How can a binder grip a surface that is both greasy and charged? This largely helical site on a BetI-type transcriptional repressor C-terminal domain-containing protein mixes aromatic and aliphatic side chains with arginines and acids, so covering it risks cutting charges off from water.

The target sequence is: MTTAADDVLQLGIVERNLDRRELVRMFSIVSAEATDPGHEAHDWLRQRYARVIADYAGAIAADRAAGRIDPPVGDDTALAALVITGWEGVQIRWLADDSDPVAAMSLLLSSALRPRAA

The starting binder, a 117-residue nanobody, is: EVQLVESGGGLVQTGGSLRLSCTASGSTDNIDVTGWYRQVPGTQYELVAGILPVGVTAYEDSVKGRFTISRDNAKNTLYLQMNSLKPEDTGMYYCAGFDYFRLRGSWGQGTQVTVSS

Folding the sequences together gives this model.
Amino acid sequence: MTTAADDVLQLGIVERNLDRRELVRMFSIVSAEATDPGHEAHDWLRQRYARVIADYAGAIAADRAAGRIDPPVGDDTALAALVITGWEGVQIRWLADDSDPVAAMSLLLSSALRPRAA
Amino acid sequence: EVQLVESGGGLVQTGGSLRLSCTASGSTDNIDVTGWYRQVPGTQYELVAGILPVGVTAYEDSVKGRFTISRDNAKNTLYLQMNSLKPEDTGMYYCAGFDYFRLRGSWGQGTQVTVSS
């Protein structure tokens, strides 16, 4: 079973060393423009977020039920939304200053999901 | 899962034109960005052109004005019109689709473009 952390952290892996910087930048621009309800991509963006958030919330719920994490927040959908929002932010920062998006996401994931201390 | 199939490559003389096609099949709901990459032997892959659902495009500087990326959503097909081809355009061209939130790429087997002088 893939954990929520594993799903997000795969974002740093490029199987053919394809440079994804330009594609990530293009998606970020569309996302900002599509926040306008009149934009032709608005409904596409809303549905895309809904699917992604639901998928990650399911992964968080499975990790919680298995005792792998102990998040301080009980709302798995809210946690998923936080993770996805944080991921978008770390990518934008990476584009701007070449920061390490994996290191930033690892901190967010450990803080928000709190791997079990056992 | 998405399957991508490229076509349209071949041998062409300098100054000639080619049109590459990439047809997607399977579940395309999670494909956020599509584009064409190329690899010149001994180099890294580079983005040649990319396109978003709303028609925003980006091009590598060396192909601007000569190449045009476009999409037919009804056919799930991505195109690359390549005009004024030069020998340095020679390479293997790959169609790629990208799931932004899982950083998973789908790409085809590639199609060879060879530009003779």

Every structure here is a computed model, and every outcome is a prediction from such models, not a measurement. Numbering is sequential along each chain rather than by an antibody scheme. All replacements are in the binder, and each mutant is made from and compared with the template, the best design so far.

Binder D32, in CDR1, lies against target F27, W44 and R48 and forms a salt bridge with that arginine, while T57, in CDR2, grazes target M26. Would D32→N with T57→V compromise the binder's hold?

Result: Yes, the predicted hold is weaker. The mutant cannot be placed reliably on the target, so its contacts are unknown. Losing the negative charge is a plausible cause, though T57→V may contribute.

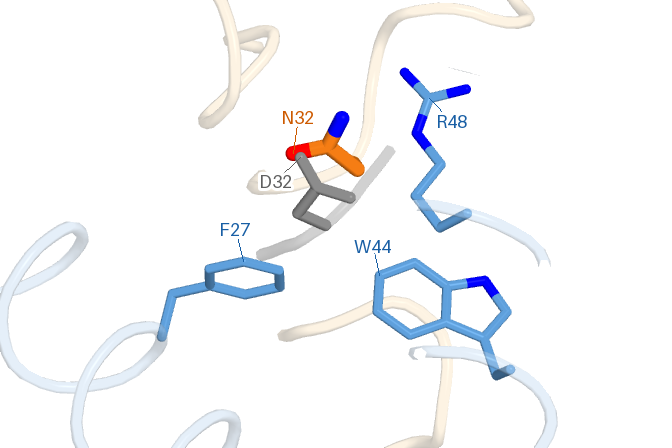
D32→N beside target F27, W44 and R48, with the old side chain gray, the new one orange and target residues blue. Here and below, any dashes link polar atoms that lie close in one sampled model; the text follows the consensus of the predictions, so the two can differ.

Binder A58, in CDR2, rests on target M26, and L103, in CDR3, on target R20 and W87. How do A58→S and L103→G alter the interaction?

Result: The modelled interaction is enhanced, and this mutant becomes the template. S58 still meets target M26, and the G103 backbone hydrogen-bonds to target R20. Glycine may let the loop settle closer, but neither replacement can be credited alone.

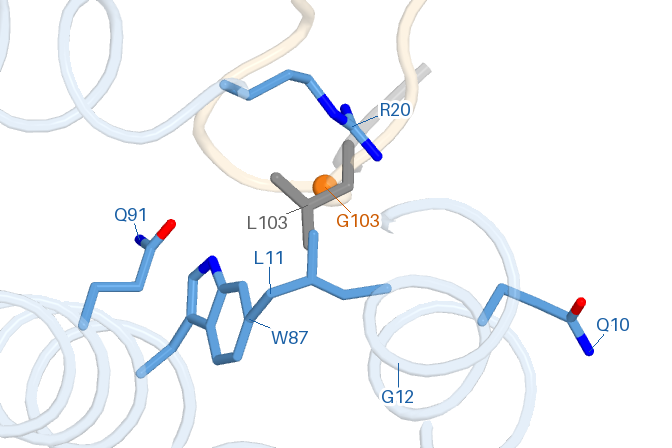
L103→G near target L11, R20, W87 and Q91.

Binder V33, in CDR1, touches target L23. F101, in CDR3, nestles among target F27, R48, Y49, V52, I84 and E88, with a backbone hydrogen bond to Y56. What happens to binding with V33→W and F101→K?

Result: Predicted binding deteriorates sharply, and no dependable arrangement of the complex emerges. Lysine would bring charge into a largely nonpolar pocket, and tryptophan may be too bulky.

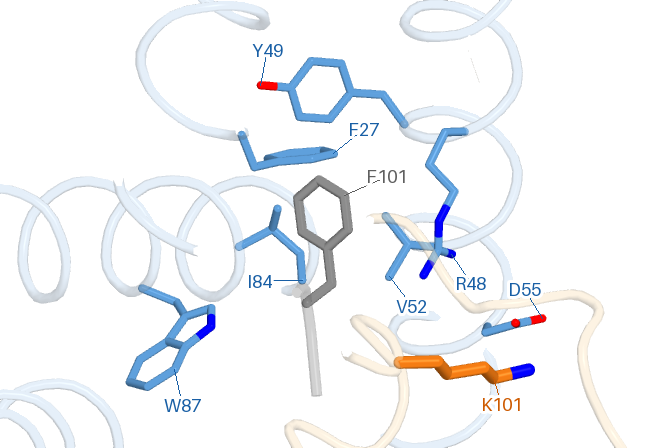
F101→K, laid onto the earlier design's pose, among target F27, R48, Y49, V52 and I84.

Binder T57 skims target M26. Y100, in CDR3, lies against target V24, F27, E88 and Q91, with a hydrogen bond to S28 and a backbone one to W87. Is T57→I with Y100→P affinity-enhancing, affinity-reducing or neutral?

Result: Affinity-reducing, by prediction. I57 finds no stable contact. P100 makes backbone hydrogen bonds with target W87 and Q91 but packs only against F27, suggesting that it cannot fill the tyrosine's space.

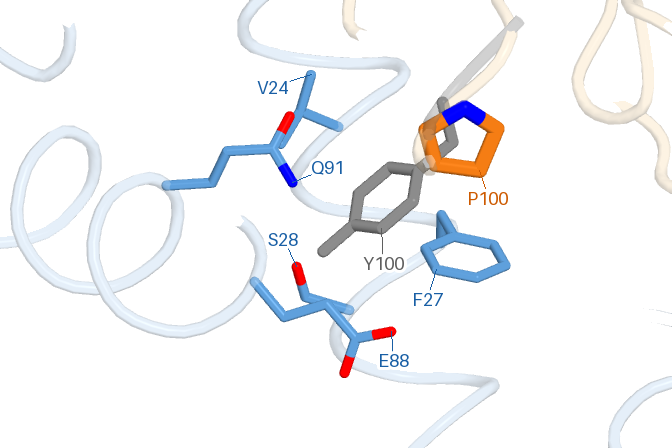
Y100→P with target V24, F27, S28, E88 and Q91.

Binder N30, in CDR1, leans on target R48 and hydrogen-bonds to it and to R51, while S58 meets target M26. Does N30→S with S58→A help or hurt?

Result: It hurts predicted binding. S30 keeps only a backbone hydrogen bond to target R48, and A58 hardly reaches target M26. Either loss could be responsible.

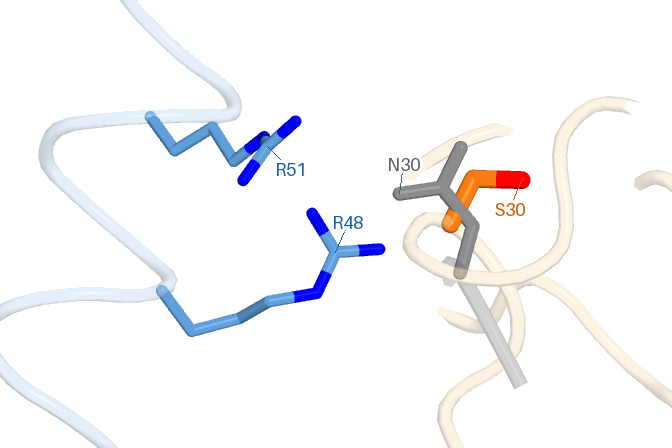
N30→S beside target R48 and R51.

Binder V33 sits against target L23, and S58 against target M26. Would V33→I with S58→V loosen the binder's hold?

Result: Yes, the hold is expected to loosen. I33 reaches target F27 as well as L23, and V58 stays on target M26. These contacts do not explain the decline.

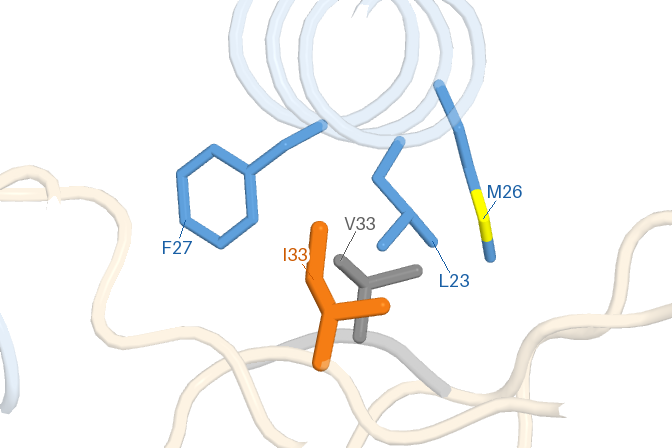
V33→I beside target L23, M26 and F27.

Binder Y100 spans target V24, F27, E88 and Q91 and hydrogen-bonds to S28, while the G103 backbone bonds to target R20. How do Y100→F and G103→L alter the interaction?

Result: The computed interaction is greatly diminished. F100 lies against target L23, V24 and F27 and keeps the backbone bond to W87, but leaves S28, E88 and Q91. L103 touches target W87 without bonding to R20. Both the tyrosine hydroxyl and glycine's flexibility may matter.

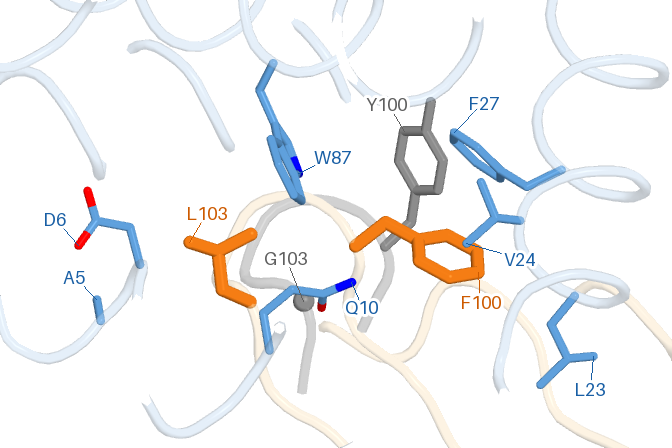
Y100→F and G103→L near target L23, V24, F27 and W87.

Binder N30 hydrogen-bonds to target R48 and R51. What happens to binding with N30→Y alone?

Result: Predicted binding deteriorates. Y30 only brushes target R48 and D55, although binder D32 and V33 gain some packing. The large ring probably cannot reproduce the compact amide's hydrogen bonding.

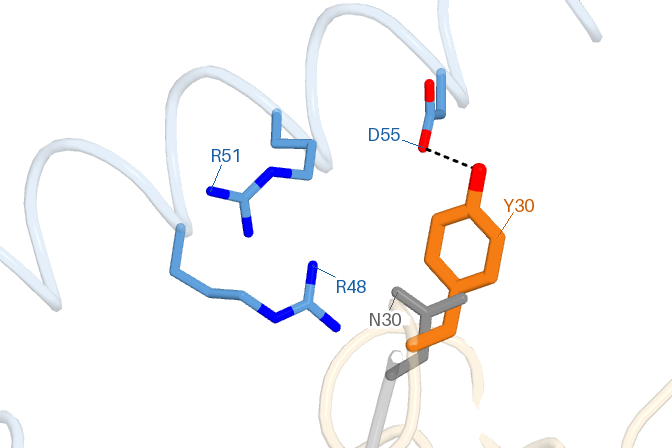
N30→Y near target R48, R51 and D55.

Binder D32 touches target F27 and pairs with the charge of R48. Is D32→E affinity-enhancing, affinity-reducing or neutral?

Result: Strongly affinity-reducing in the model. E32 keeps the salt bridge but packs against target R48 instead of F27, and binder N30 loses its backbone bond to that arginine. Charge alone seems insufficient, since an extra methylene may disturb the fit of CDR1.

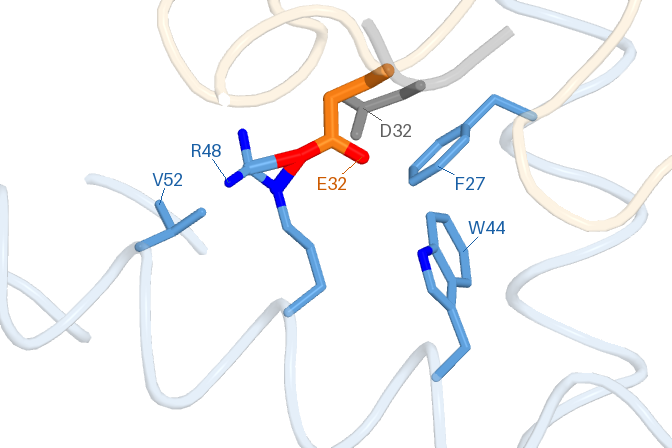
D32→E among target F27, W44, R48 and V52.

Binder F98, in CDR3, rests on target R20 and V24. Does F98→L help or hurt?

Result: It helps predicted binding, and L98 joins S58 and G103 in the template. Leucine contacts target L23 and V24. Elsewhere, binder L52 gains target W44, while Y100 loses its bond to target S28. A smaller, branched side chain may suit this aliphatic patch better.

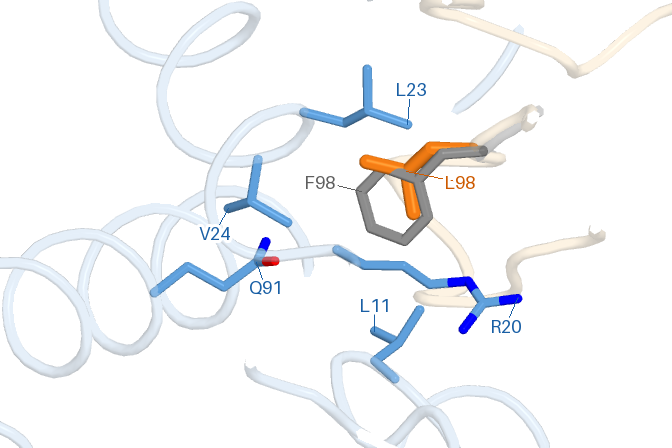
F98→L near target R20, L23 and V24.

Binder P53, in CDR2, lies on target W44. Y100 still spans target V24, F27, E88 and Q91, now hydrogen-bonding to Q91. Would P53→G with Y100→D compromise the hold?

Result: Yes, severely, according to the prediction. G53 just grazes target W44, D100 scarcely reaches target V52, and binder D99 loses its salt bridge to target R48. A short acid probably substitutes poorly for a ring beside target E88, though removing proline may also cost something.

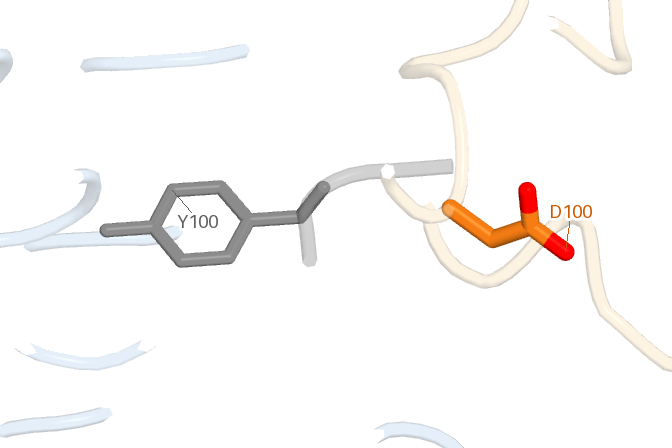
Y100→D, with the old binder laid onto the new pose and no target residue close enough to draw.

Binder G50, in CDR2, makes only glancing contact with target M26. What happens to binding with G50→V?

Result: Modelled binding deteriorates. V50 meets target L23 and M26, but binder L52, V56 and W107 lose contact with target W44, V30 and R20, respectively. The added bulk may wedge other parts of the interface apart.

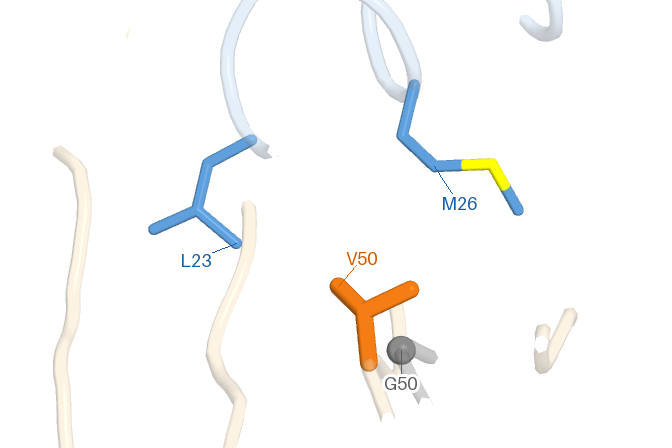
G50→V beside target L23 and M26.

Binder N30 rests on target R48 with a backbone hydrogen bond, and F101 fills the pocket around target F27, Y49, V52 and I84. Is N30→V with F101→D affinity-enhancing, affinity-reducing or neutral?

Result: It is predicted to be strongly affinity-reducing. V30 has no lasting contact. D101 retains target V52 and the backbone bond to Y56 and forms a salt bridge with R48, while binder D99 loses its own. That exchange probably cannot repay the lost aromatic packing, though both replacements may contribute.

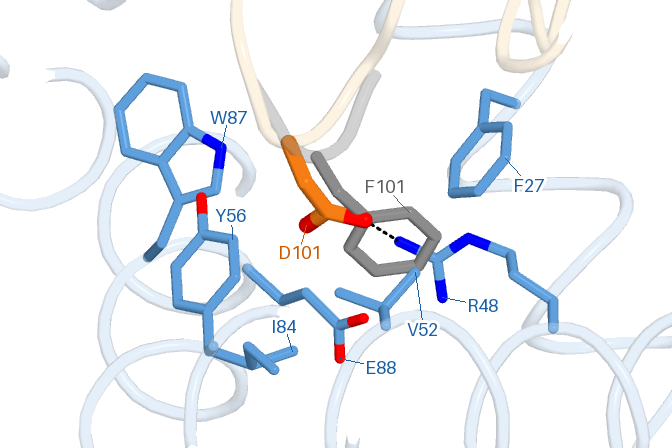
F101→D among target F27, R48, V52, Y56 and I84.

Binder L98 touches target L23 and V24. R102, in CDR3, forms a salt bridge with target D7 and lies along L11 and Y56. Does L98→Q with R102→M help or hurt?

Result: It hurts in the model. Q98 keeps leucine's contacts and adds hydrogen bonds to target N17 and R20, whereas M102 retains only target Y56. Losing the salt bridge, or stripping water from glutamine, may outweigh the new bonds.

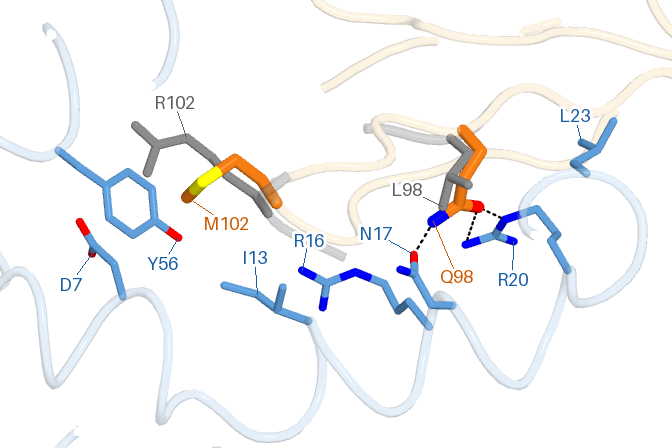
L98→Q and R102→M near target D7, N17, R20, L23 and Y56.

Binder D32 engages target F27 and R48, and V33 sits on target L23. How do D32→Q and V33→Y alter the interaction?

Result: The predicted interaction is much diminished. Q32 touches target F27, W44 and R48, and Y33 covers target L23, M26 and F27. However, target R48 loses its salt bridges to binder positions 32 and 99 and its backbone bond with binder N30. Broader packing apparently cannot compensate.

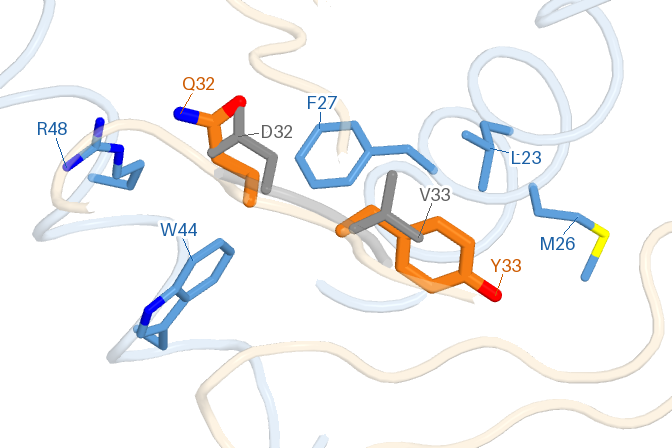
D32→Q and V33→Y with target L23, M26, F27, W44 and R48.

Binder I51, in CDR2, only skims target M26. Would I51→N compromise the hold?

Result: Unlikely; the predicted hold stays about the same, and the template is unchanged. N51 is similarly marginal to target M26, so this side chain probably contributes little to the interface.

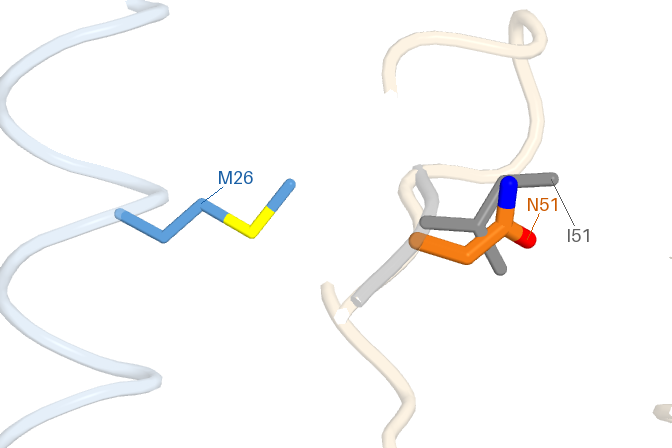
I51→N beside target M26.

Binder Y100 lies against target V24, F27, E88 and Q91, hydrogen-bonding with Q91 and, through a backbone bond, W87. What happens to binding with Y100→E alone?

Result: Computed binding deteriorates greatly. E100 merely brushes target I13, R48 and V52. Binder F101 loses target F27, and binder N30 and D99 lose their bonds to target R48. Removing the ring, perhaps compounded by repulsion from target E88, appears to unsettle both CDR3 and CDR1.

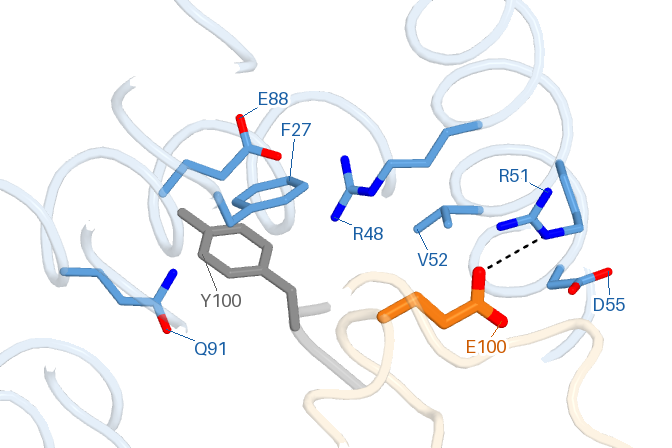
Y100→E with target F27, R48, V52, E88 and Q91.

The best design overall carries A58→S, F98→L and L103→G. It is predicted to bind far better than the starting nanobody, and its interface is modelled with confidence.

Its sequence is: EVQLVESGGGLVQTGGSLRLSCTASGSTDNIDVTGWYRQVPGTQYELVAGILPVGVTSYEDSVKGRFTISRDNAKNTLYLQMNSLKPEDTGMYYCAGLDYFRGRGSWGQGTQVTVSS

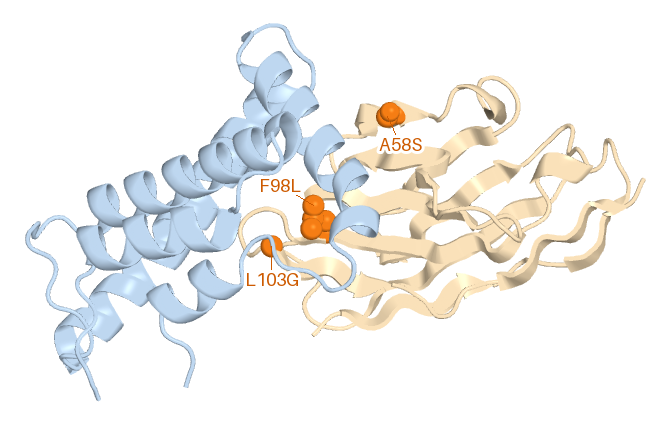
The whole final complex, with the target pale blue, the binder pale orange and side chains that differ from the start as orange spheres.

Against this target, the predictions favor an aromatic pair in the binder's CDR3: Y100 where nonpolar target V24 and F27 meet polar E88 and Q91, and F101 in the neighboring pocket. Around this pair they favor matched charges, with binder D32 and D99 facing target R48 and binder R102 facing target D7. Position 32 does best with the short acid, and position 30 with compact asparagine; the case for D99 rests on contacts alone.

Modest side chains are favored beside target R20, L23, V24 and M26: binder L98 and G50 and, on evidence from paired replacements, V33, S58 and G103. The models argue against putting charge in place of either aromatic, lengthening or neutralizing binder D32, and adding bulk at binder positions 33 or 50, even when that bulk makes new contacts.